Engineer: The target is a DUF11 domain-containing protein from Bacillus.

Target sequence: MVKYWGELENRDKFSLCIQPSLWSGGNDKDLAYKQYTPQIEVTLTVCNMKQQSSFSDTIYYELQDIIAIQIEVDNKGKEAVSRICVSHMIRDQLSYIPNTLTSNSGENEFLFQLVRWRIDNLSPKEKACLVLQVKAERNNISPSLPLRATYTFQHNQQVYGPLQTKQALLIKR

Starting minibinder: MEKSPEELKEEGIKEMKKFWKKKVREIKKLRKKLKKSKSKKEKEKYEELIRENYREFSLAYDWQMEFDMEALDEIMDFMRKQ

The two are predicted to dock like this:
């Protein structure tokens, strides 16, 4: 049972217990995924602009640092996928830097800390890339601040996901 | 007692969407107040309230791996209108 969601919205109204097990999809998606799955790799990586390093899964940061966030969709399979949708919630410790959201494919949008990226079609062996910049405004309670994106796609009219990227970590120095 | 897992999921999605829309409206109101504020103390107050609402919104997002992206589309459409 997840109580903190109700506590955030309205204490008097929160009688709804949202249990993760009730929200977990049926095993049908797991079975289809195991039998045959398009080979789509979606990654989120980060770069501290001060350090002029390559994008990686883990970086160190200090307050006010500018961090680039890169999301890539890589179709490593033999068949095209369609209706790719990627979403990323920018954590409240970070602030989006205006006009830094760009992608080389598809349509992107930023509203209210939420990044959305839609790609109509991605051919076999093609890769798409999206980048944005954020400023580290506040520390996380934990020394590490995880970042991840959620995505869906279609192949042969079958919807896959929602799936999550591997976490990238911002570690306070 | 009588609600199926699917019905409980649909109700949760509905409540999450309602919660998100409420947060978007509240953040918009606070942004207006921040814009009109004149003292440093007043500005800091509204900035913290905005961050608190984003934190609550972000916590609801952490559960969206159970939601399909159609709900997210609806929220984005609502955000564009604000």
């Amino acid at each position: 049972m997840v109580k903190y969601w109700g506590e955030l919205e309205n204490r008097d109204k929160f009688s709804l217990c949202i249990q993760p097990s009730l929200w977990s999809g049926g095993n049908d998606k797991d079975l289809a995924y195991k039998q045959y799955t398009p080979q789509i790799e979606v990654t989120l990586t980060v770069c501290n602009m001060k350090q002029q390093s390559s994008f990686s899964d883990t970086i160190y940061y200090e307050l006010q640092d500018i961090i680039a966030i890169q999301i890539e969709v890589d179709n490593k399979g033999k068949e095209a996928v369609s209706r790719i949708c990627v979403s990323h919630m920018i954590r409240d410790q970070l602030s989006y830097i205006p006009n830094t959201l760009t992608s080389n494919s598809g349509e992107n949008e930023f509203l209210f800390q939420l990044v959305r990226w839609r790609i109509d079609n991605l051919s076999p062996k093609e890769k798409a890339c999206l980048v944005l910049q954020v400023k580290a405004e506040r520390n996380n309670i934990s020394p590490s601040l995880p970042l991840r994106a959620t995505y869906t796609f279609q192949h042969n009219q079958q919807v896959y996901g929602p799936l999550q990227t591997k976490q990238a970590l911002l570690i306070k120095r | 007692m009588e609600k199926s897992p699917e019905e409980l999921k649909e109700e949760g999605i509905k409540e999450m969407k309602k919660f998100w829309k409420k947060k978007v409206r509240e953040i918009k109101k606070l942004r207006k107040k921040l814009k009109k504020s004149k003292s440093k103390k007043e500005k800091e107050k509204y900035e913290e309230l905005i961050r608190e609402n984003y934190r609550e919104f972000s916590l609801a997002y952490d559960w969206q791996m159970e939601f399909d992206m159609e709900a997210l589309d609806e929220i984005m459409d609502f955000m564009r209108k604000q």

Analyst: All structures and changes in binding discussed here are computed predictions, unconfirmed by measurement.

Engineer: What does M65→P do in the binder's third helix?

Analyst: It makes a poorer predicted binder. M65 only grazes target P162 and Q164, and the mutant cannot be placed reliably on the target. Proline restricts the backbone and may distort this stretch, though that is an inference. The starting sequence remains the working design.

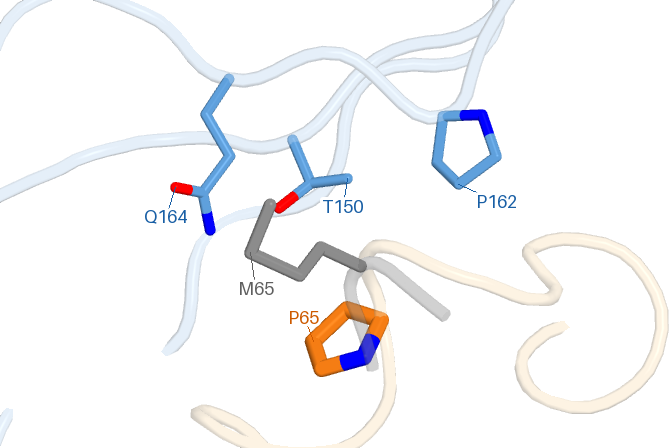
M65→P near target T150, P162 and Q164, with the old side chain gray, the new one orange and target residues blue. Dashes in these pictures mark polar contacts in a single prediction; the discussion ignores those that don't recur across predictions.

Engineer: And Q64→H, in the loop just before it?

Analyst: Predicted binding is about the same, so Q64 stays. Neither side chain holds a steady contact. The binder shifts, bringing its S58 against target M89, its F67 against target I18 and its E66 into a hydrogen bond with target Q164, without net benefit.

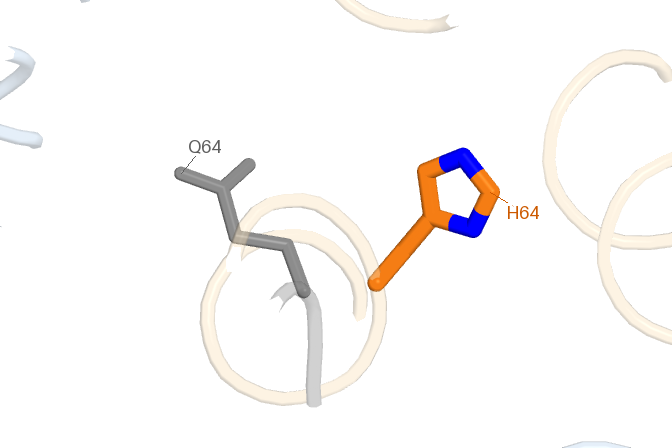
Q64→H, with no target residue near enough to draw.

Engineer: How does R80→Q fare in helix 3?

Analyst: That mutant is a far poorer predicted binder. R80 forms a salt bridge with target E109 and rests against L111, though it also lies near the target's positive R116. The mutant's placement is uncertain, but neutral glutamine cannot keep the salt bridge, which is a likely cost.

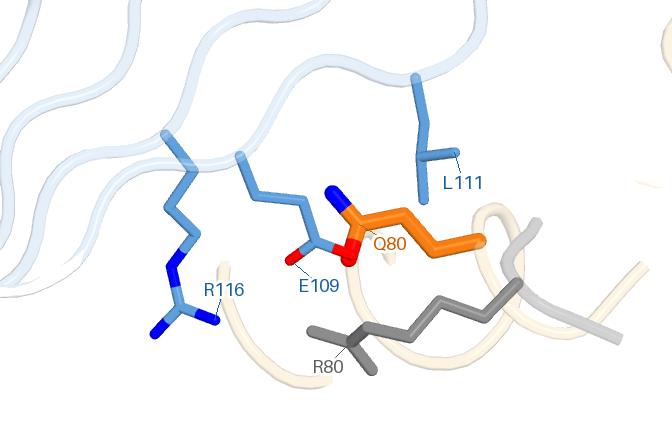
R80→Q beside target E109, L111 and R116.

Engineer: What about W63→E/E66→L, in helices 2 and 3?

Analyst: The pair gives a better predicted binder and becomes the working design. W63 brushes target Y4, while E63 brushes W5 and G6. E66 has no steady partner, whereas L66 lies against target F14, a natural hydrophobic match. The binder also shifts, adding a hydrogen bond from its Y61 to target T150 and contact between its Q82 and target F112. Neither edit can take the credit alone.

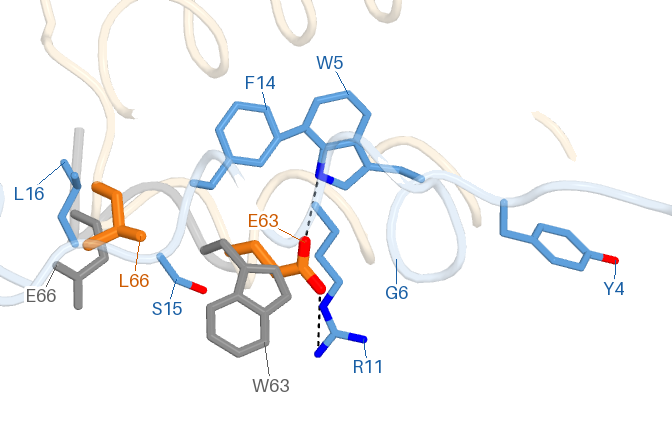
W63→E/E66→L with target residues including Y4, W5, G6 and F14.

Engineer: What happens with M79→I in helix 3?

Analyst: The result is a far poorer predicted binder. M79 spans target L111 and F112, while isoleucine reaches only L111. In the shifted pose, binder F57 and F67 meet target F112 and I18 respectively, but binder M16, F19 and A60 all leave target W5. Methionine's length and flexibility seem to suit this patch.

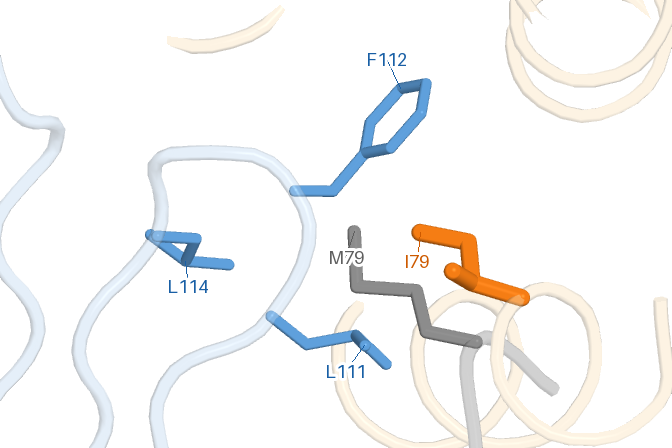
M79→I beside target L111, F112 and L114.

Engineer: How does L66→V compare with the working design?

Analyst: It is a poorer predicted binder. Valine loses leucine's contact with target F14, and binder Y61 loses its hydrogen bond to the backbone of target S87. Valine is shorter and branches right beside the backbone, which may hurt both its reach and its fit in a helix.

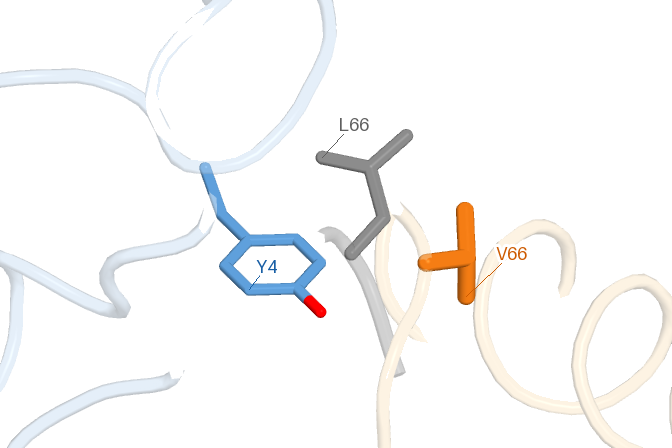
L66→V with target Y4.

Engineer: And E63→D?

Analyst: Aspartate makes a poorer predicted binder. It keeps the charge but loses glutamate's light touch on target W5 and G6. So faint a contact hardly explains the result, and aspartate's weaker preference for helices may contribute.

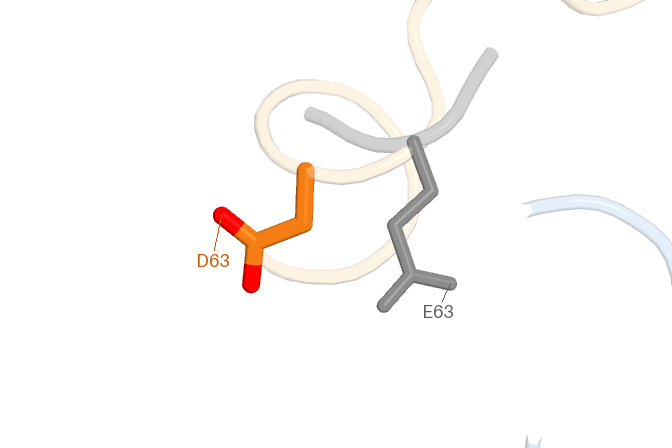
E63→D, with no target residue within drawing range.

Engineer: What does L66→I give?

Analyst: A far poorer predicted binder, so L66 stays. Where leucine sits against target F14, isoleucine only skims F14 and P162. The pose moves, and binder Y61 loses hydrogen bonds to target T150 and the S87 backbone. Isoleucine matches leucine in size but branches like valine, which points to shape as the problem.

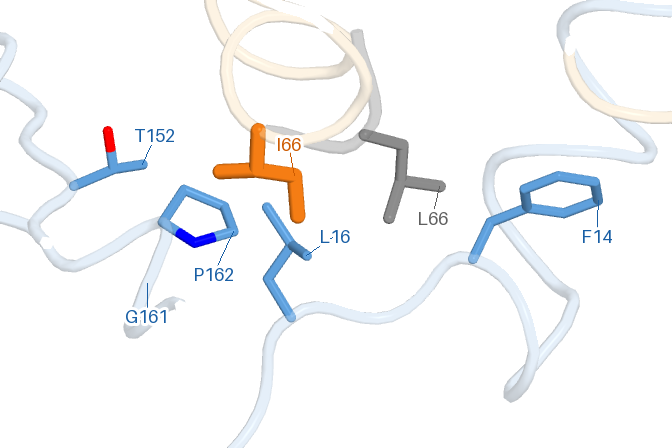
L66→I with target residues including F14, L16 and P162.

Engineer: What about F19→R in helix 1?

Analyst: This is a much poorer predicted binder. The F19 ring lies against target W5, while arginine finds no lasting partner. The binder shifts, losing the bond from its Y61 to target T150 and the contact of its Q82 with target F112. A flexible, charged side chain seems a poor substitute for this aromatic pairing.

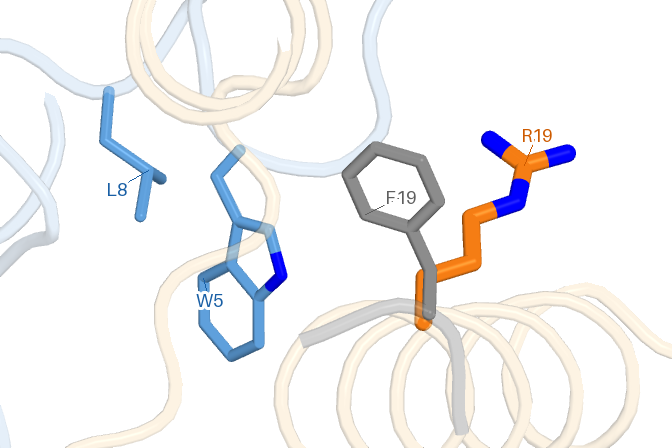
F19→R near target W5 and L8.

Engineer: How does A60→V do in helix 2?

Analyst: It comes out as a poorer predicted binder. Alanine nestles against target W5, whereas valine meets F14 instead. Binder F19 also loses W5, and binder M76 loses target R116. Binder R80 escapes the like charge of R116, but that does not compensate. The extra bulk may disturb the fit around W5.

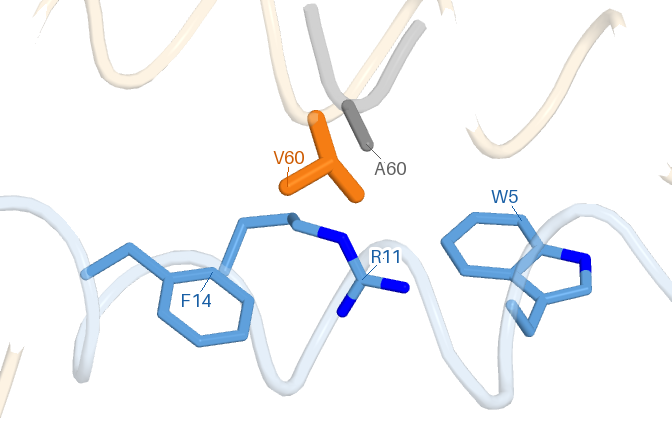
A60→V among target W5, R11 and F14.

Engineer: And V24→F in helix 1?

Analyst: The mutant is a far poorer predicted binder. V24 sits against target F112. With phenylalanine there is no trustworthy pose from which to read contacts, so crowding by the larger ring is only a plausible explanation.

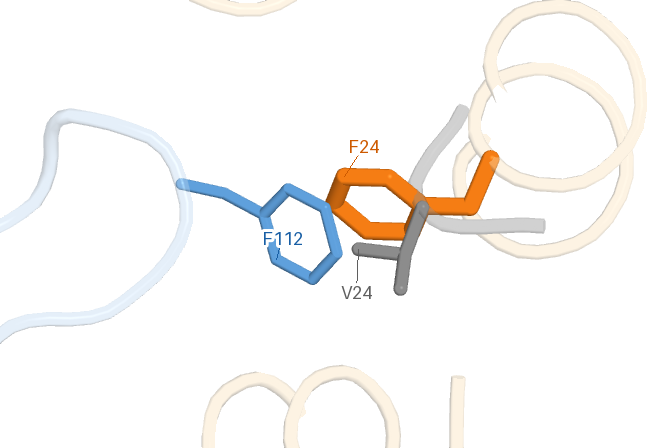
V24→F beside target F112.

Engineer: What does D68→F do in helix 3?

Analyst: It yields a far better predicted binder and joins the working design. D68 has no steady contact, while F68 lies against target L114, so the gain probably comes from giving that hydrophobic surface a nonpolar partner. The binder resettles, with its M69 reaching target P162 and its L72 reaching target S87 and R116. Binder M16, F19 and A60 lose target W5, a loss that is apparently outweighed here.

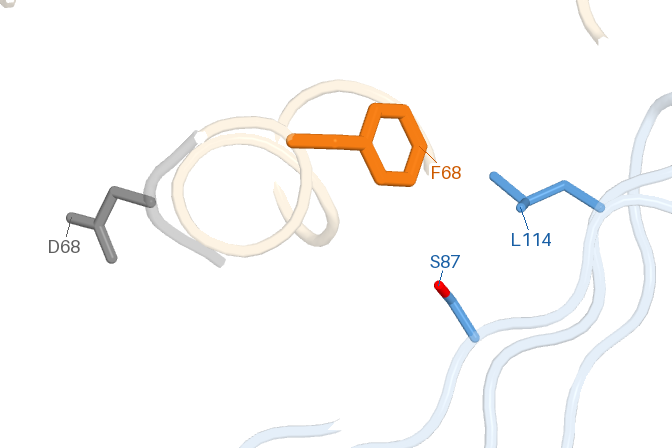
D68→F near target S87 and L114.

Engineer: What about Y61→W/L66→Y, in helices 2 and 3?

Analyst: Together they give a comparable predicted binder, and neither is kept. Y61 hydrogen-bonds to target S87 and T150 and leans on M89. Tryptophan keeps M89 and a bond to S87, and trades the bonds to T150 and the S87 backbone for contact with target H88, R148 and A149. L66 now rests on target P162, which tyrosine only grazes, and binder L72 leaves target S87. Gains and losses may cancel, but the edits cannot be judged separately.

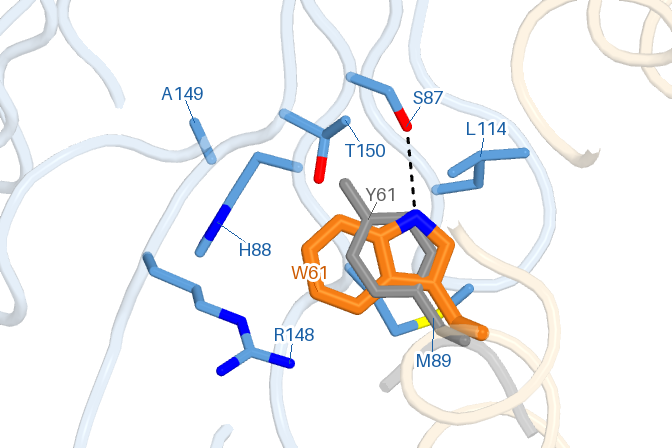
Y61→W with target residues including S87, H88, M89, R148, A149 and T150.

Engineer: How does M65→P fare in the current working design?

Analyst: Here it makes a better predicted binder and is carried forward. M65 now lies against target T150 and Q164, and proline contacts P162 instead. As the pose shifts, binder Y61 settles against target H88 and T150, and binder D62 forms a salt bridge with target R91, although binder L72 loses target S87.

The same edit is unfavorable in the starting sequence, which lacks E63, L66 and F68. Proline can be tolerated at the start of a helix, as here, but its rigidity seems to help only when the neighboring residues support a compatible pose.

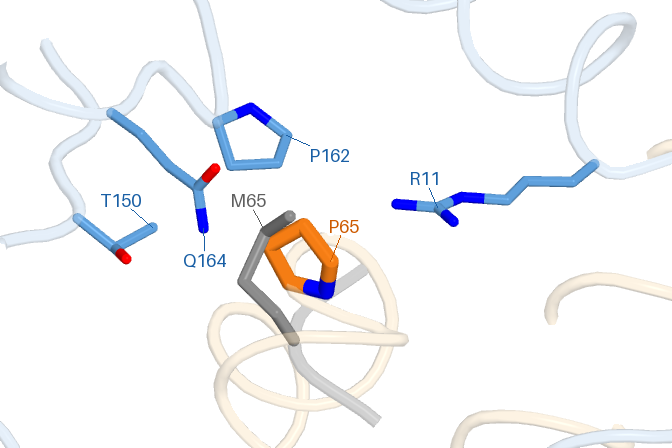
M65→P near target R11, T150, P162 and Q164.

Engineer: And L8→F in helix 1?

Analyst: Predicted binding hardly changes, so L8 stays. Leucine only brushes target F14, and phenylalanine has no steady contact, which suggests that this position contributes little.

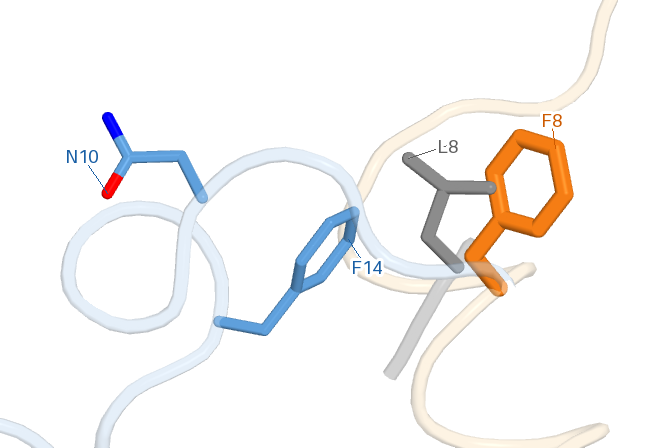
L8→F near target N10 and F14.

Engineer: What does L66→M give?

Analyst: A similar predicted binder, and leucine is retained. Both side chains rest against target P162. Methionine has no branch beside the backbone, so this fits the idea that such branching is what disfavors valine and isoleucine, though those mutants precede F68 and P65.

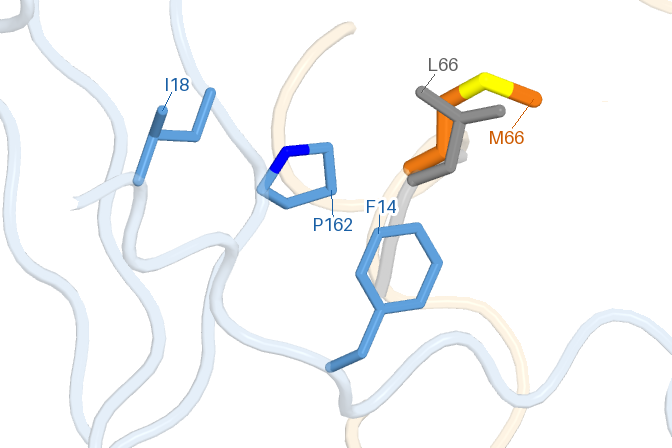
L66→M with target F14, I18 and P162.

Engineer: How about L59→V in helix 2?

Analyst: It is about as good a predicted binder as the working design, which keeps L59. Neither residue engages the target steadily, so there is no direct contact to gain or lose.

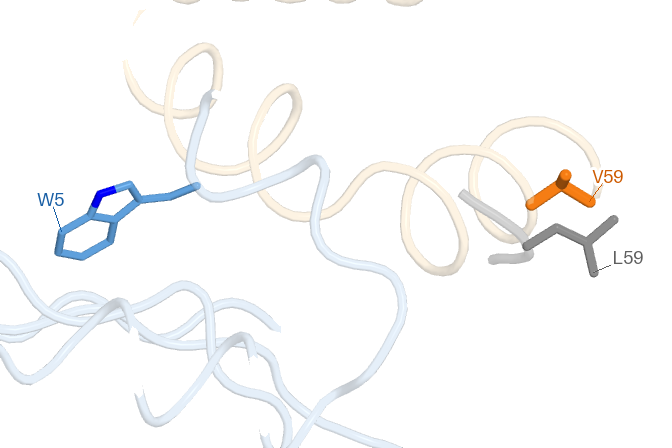
L59→V with target W5.

Engineer: And Y61→D?

Analyst: That makes a poorer predicted binder. Y61 now hydrogen-bonds to the backbones and side chains of target S87 and T150, and its ring lies against these residues, H88 and M89. Aspartate merely skims target M89, T150 and Q164. Binder D62 also loses its salt bridge with target R91, and binder M69 leaves target P162. The site seems to want a large ring that can donate a hydrogen bond, as tyrosine and tryptophan both can.

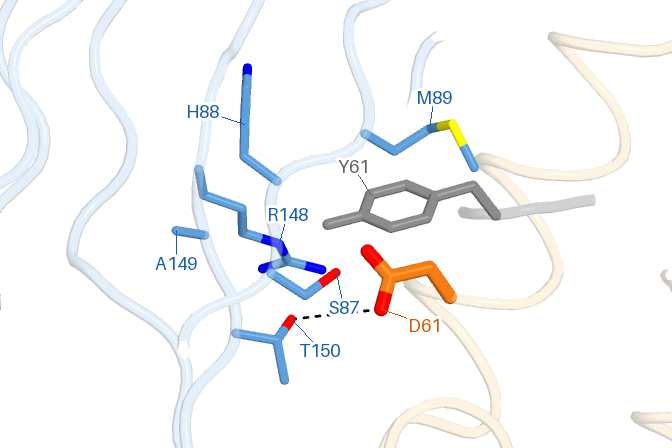
Y61→D with target residues including S87, H88, M89 and T150.

Engineer: Which design is best overall?

Analyst: The one carrying W63→E/M65→P/E66→L/D68→F. It is a far better predicted binder than the start, with a confidently modelled interface in which its F19 and A60 again touch target W5.

Final sequence: MEKSPEELKEEGIKEMKKFWKKKVREIKKLRKKLKKSKSKKEKEKYEELIRENYREFSLAYDEQPLFFMEALDEIMDFMRKQ

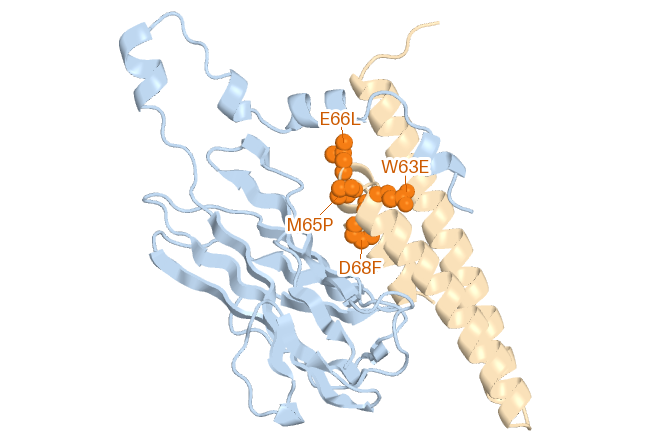
The whole final complex, with the target pale blue, the binder pale orange and side chains that differ from the start as orange spheres.

Engineer: What does this target want from a binder?

Analyst: The predictions favor closely fitted hydrophobic cover for target L111, F112 and L114, with an aromatic ring at binder position 68, a long, flexible methionine at 79 and a compact valine at 24. Binder I27, Y54, L72 and M76 also line this patch, though no mutant tests them. Near target W5, they favor an aromatic residue at binder position 19 and a small one at 60.

For polar contacts, they favor a hydrogen-bonding ring at 61, facing target S87 and T150, and a positive charge at 80, opposite target E109. Around the binder's turn into helix 3, they prefer glutamate to aspartate at 63 and accept leucine or methionine at 66. Proline at 65 helps in the design that already has E63, L66 and F68.

They argue against extra bulk at 24 or 60, branching beside the backbone at 66 or 79, replacing the rings at 19 or 61 with charged side chains, and removing the charge at 80.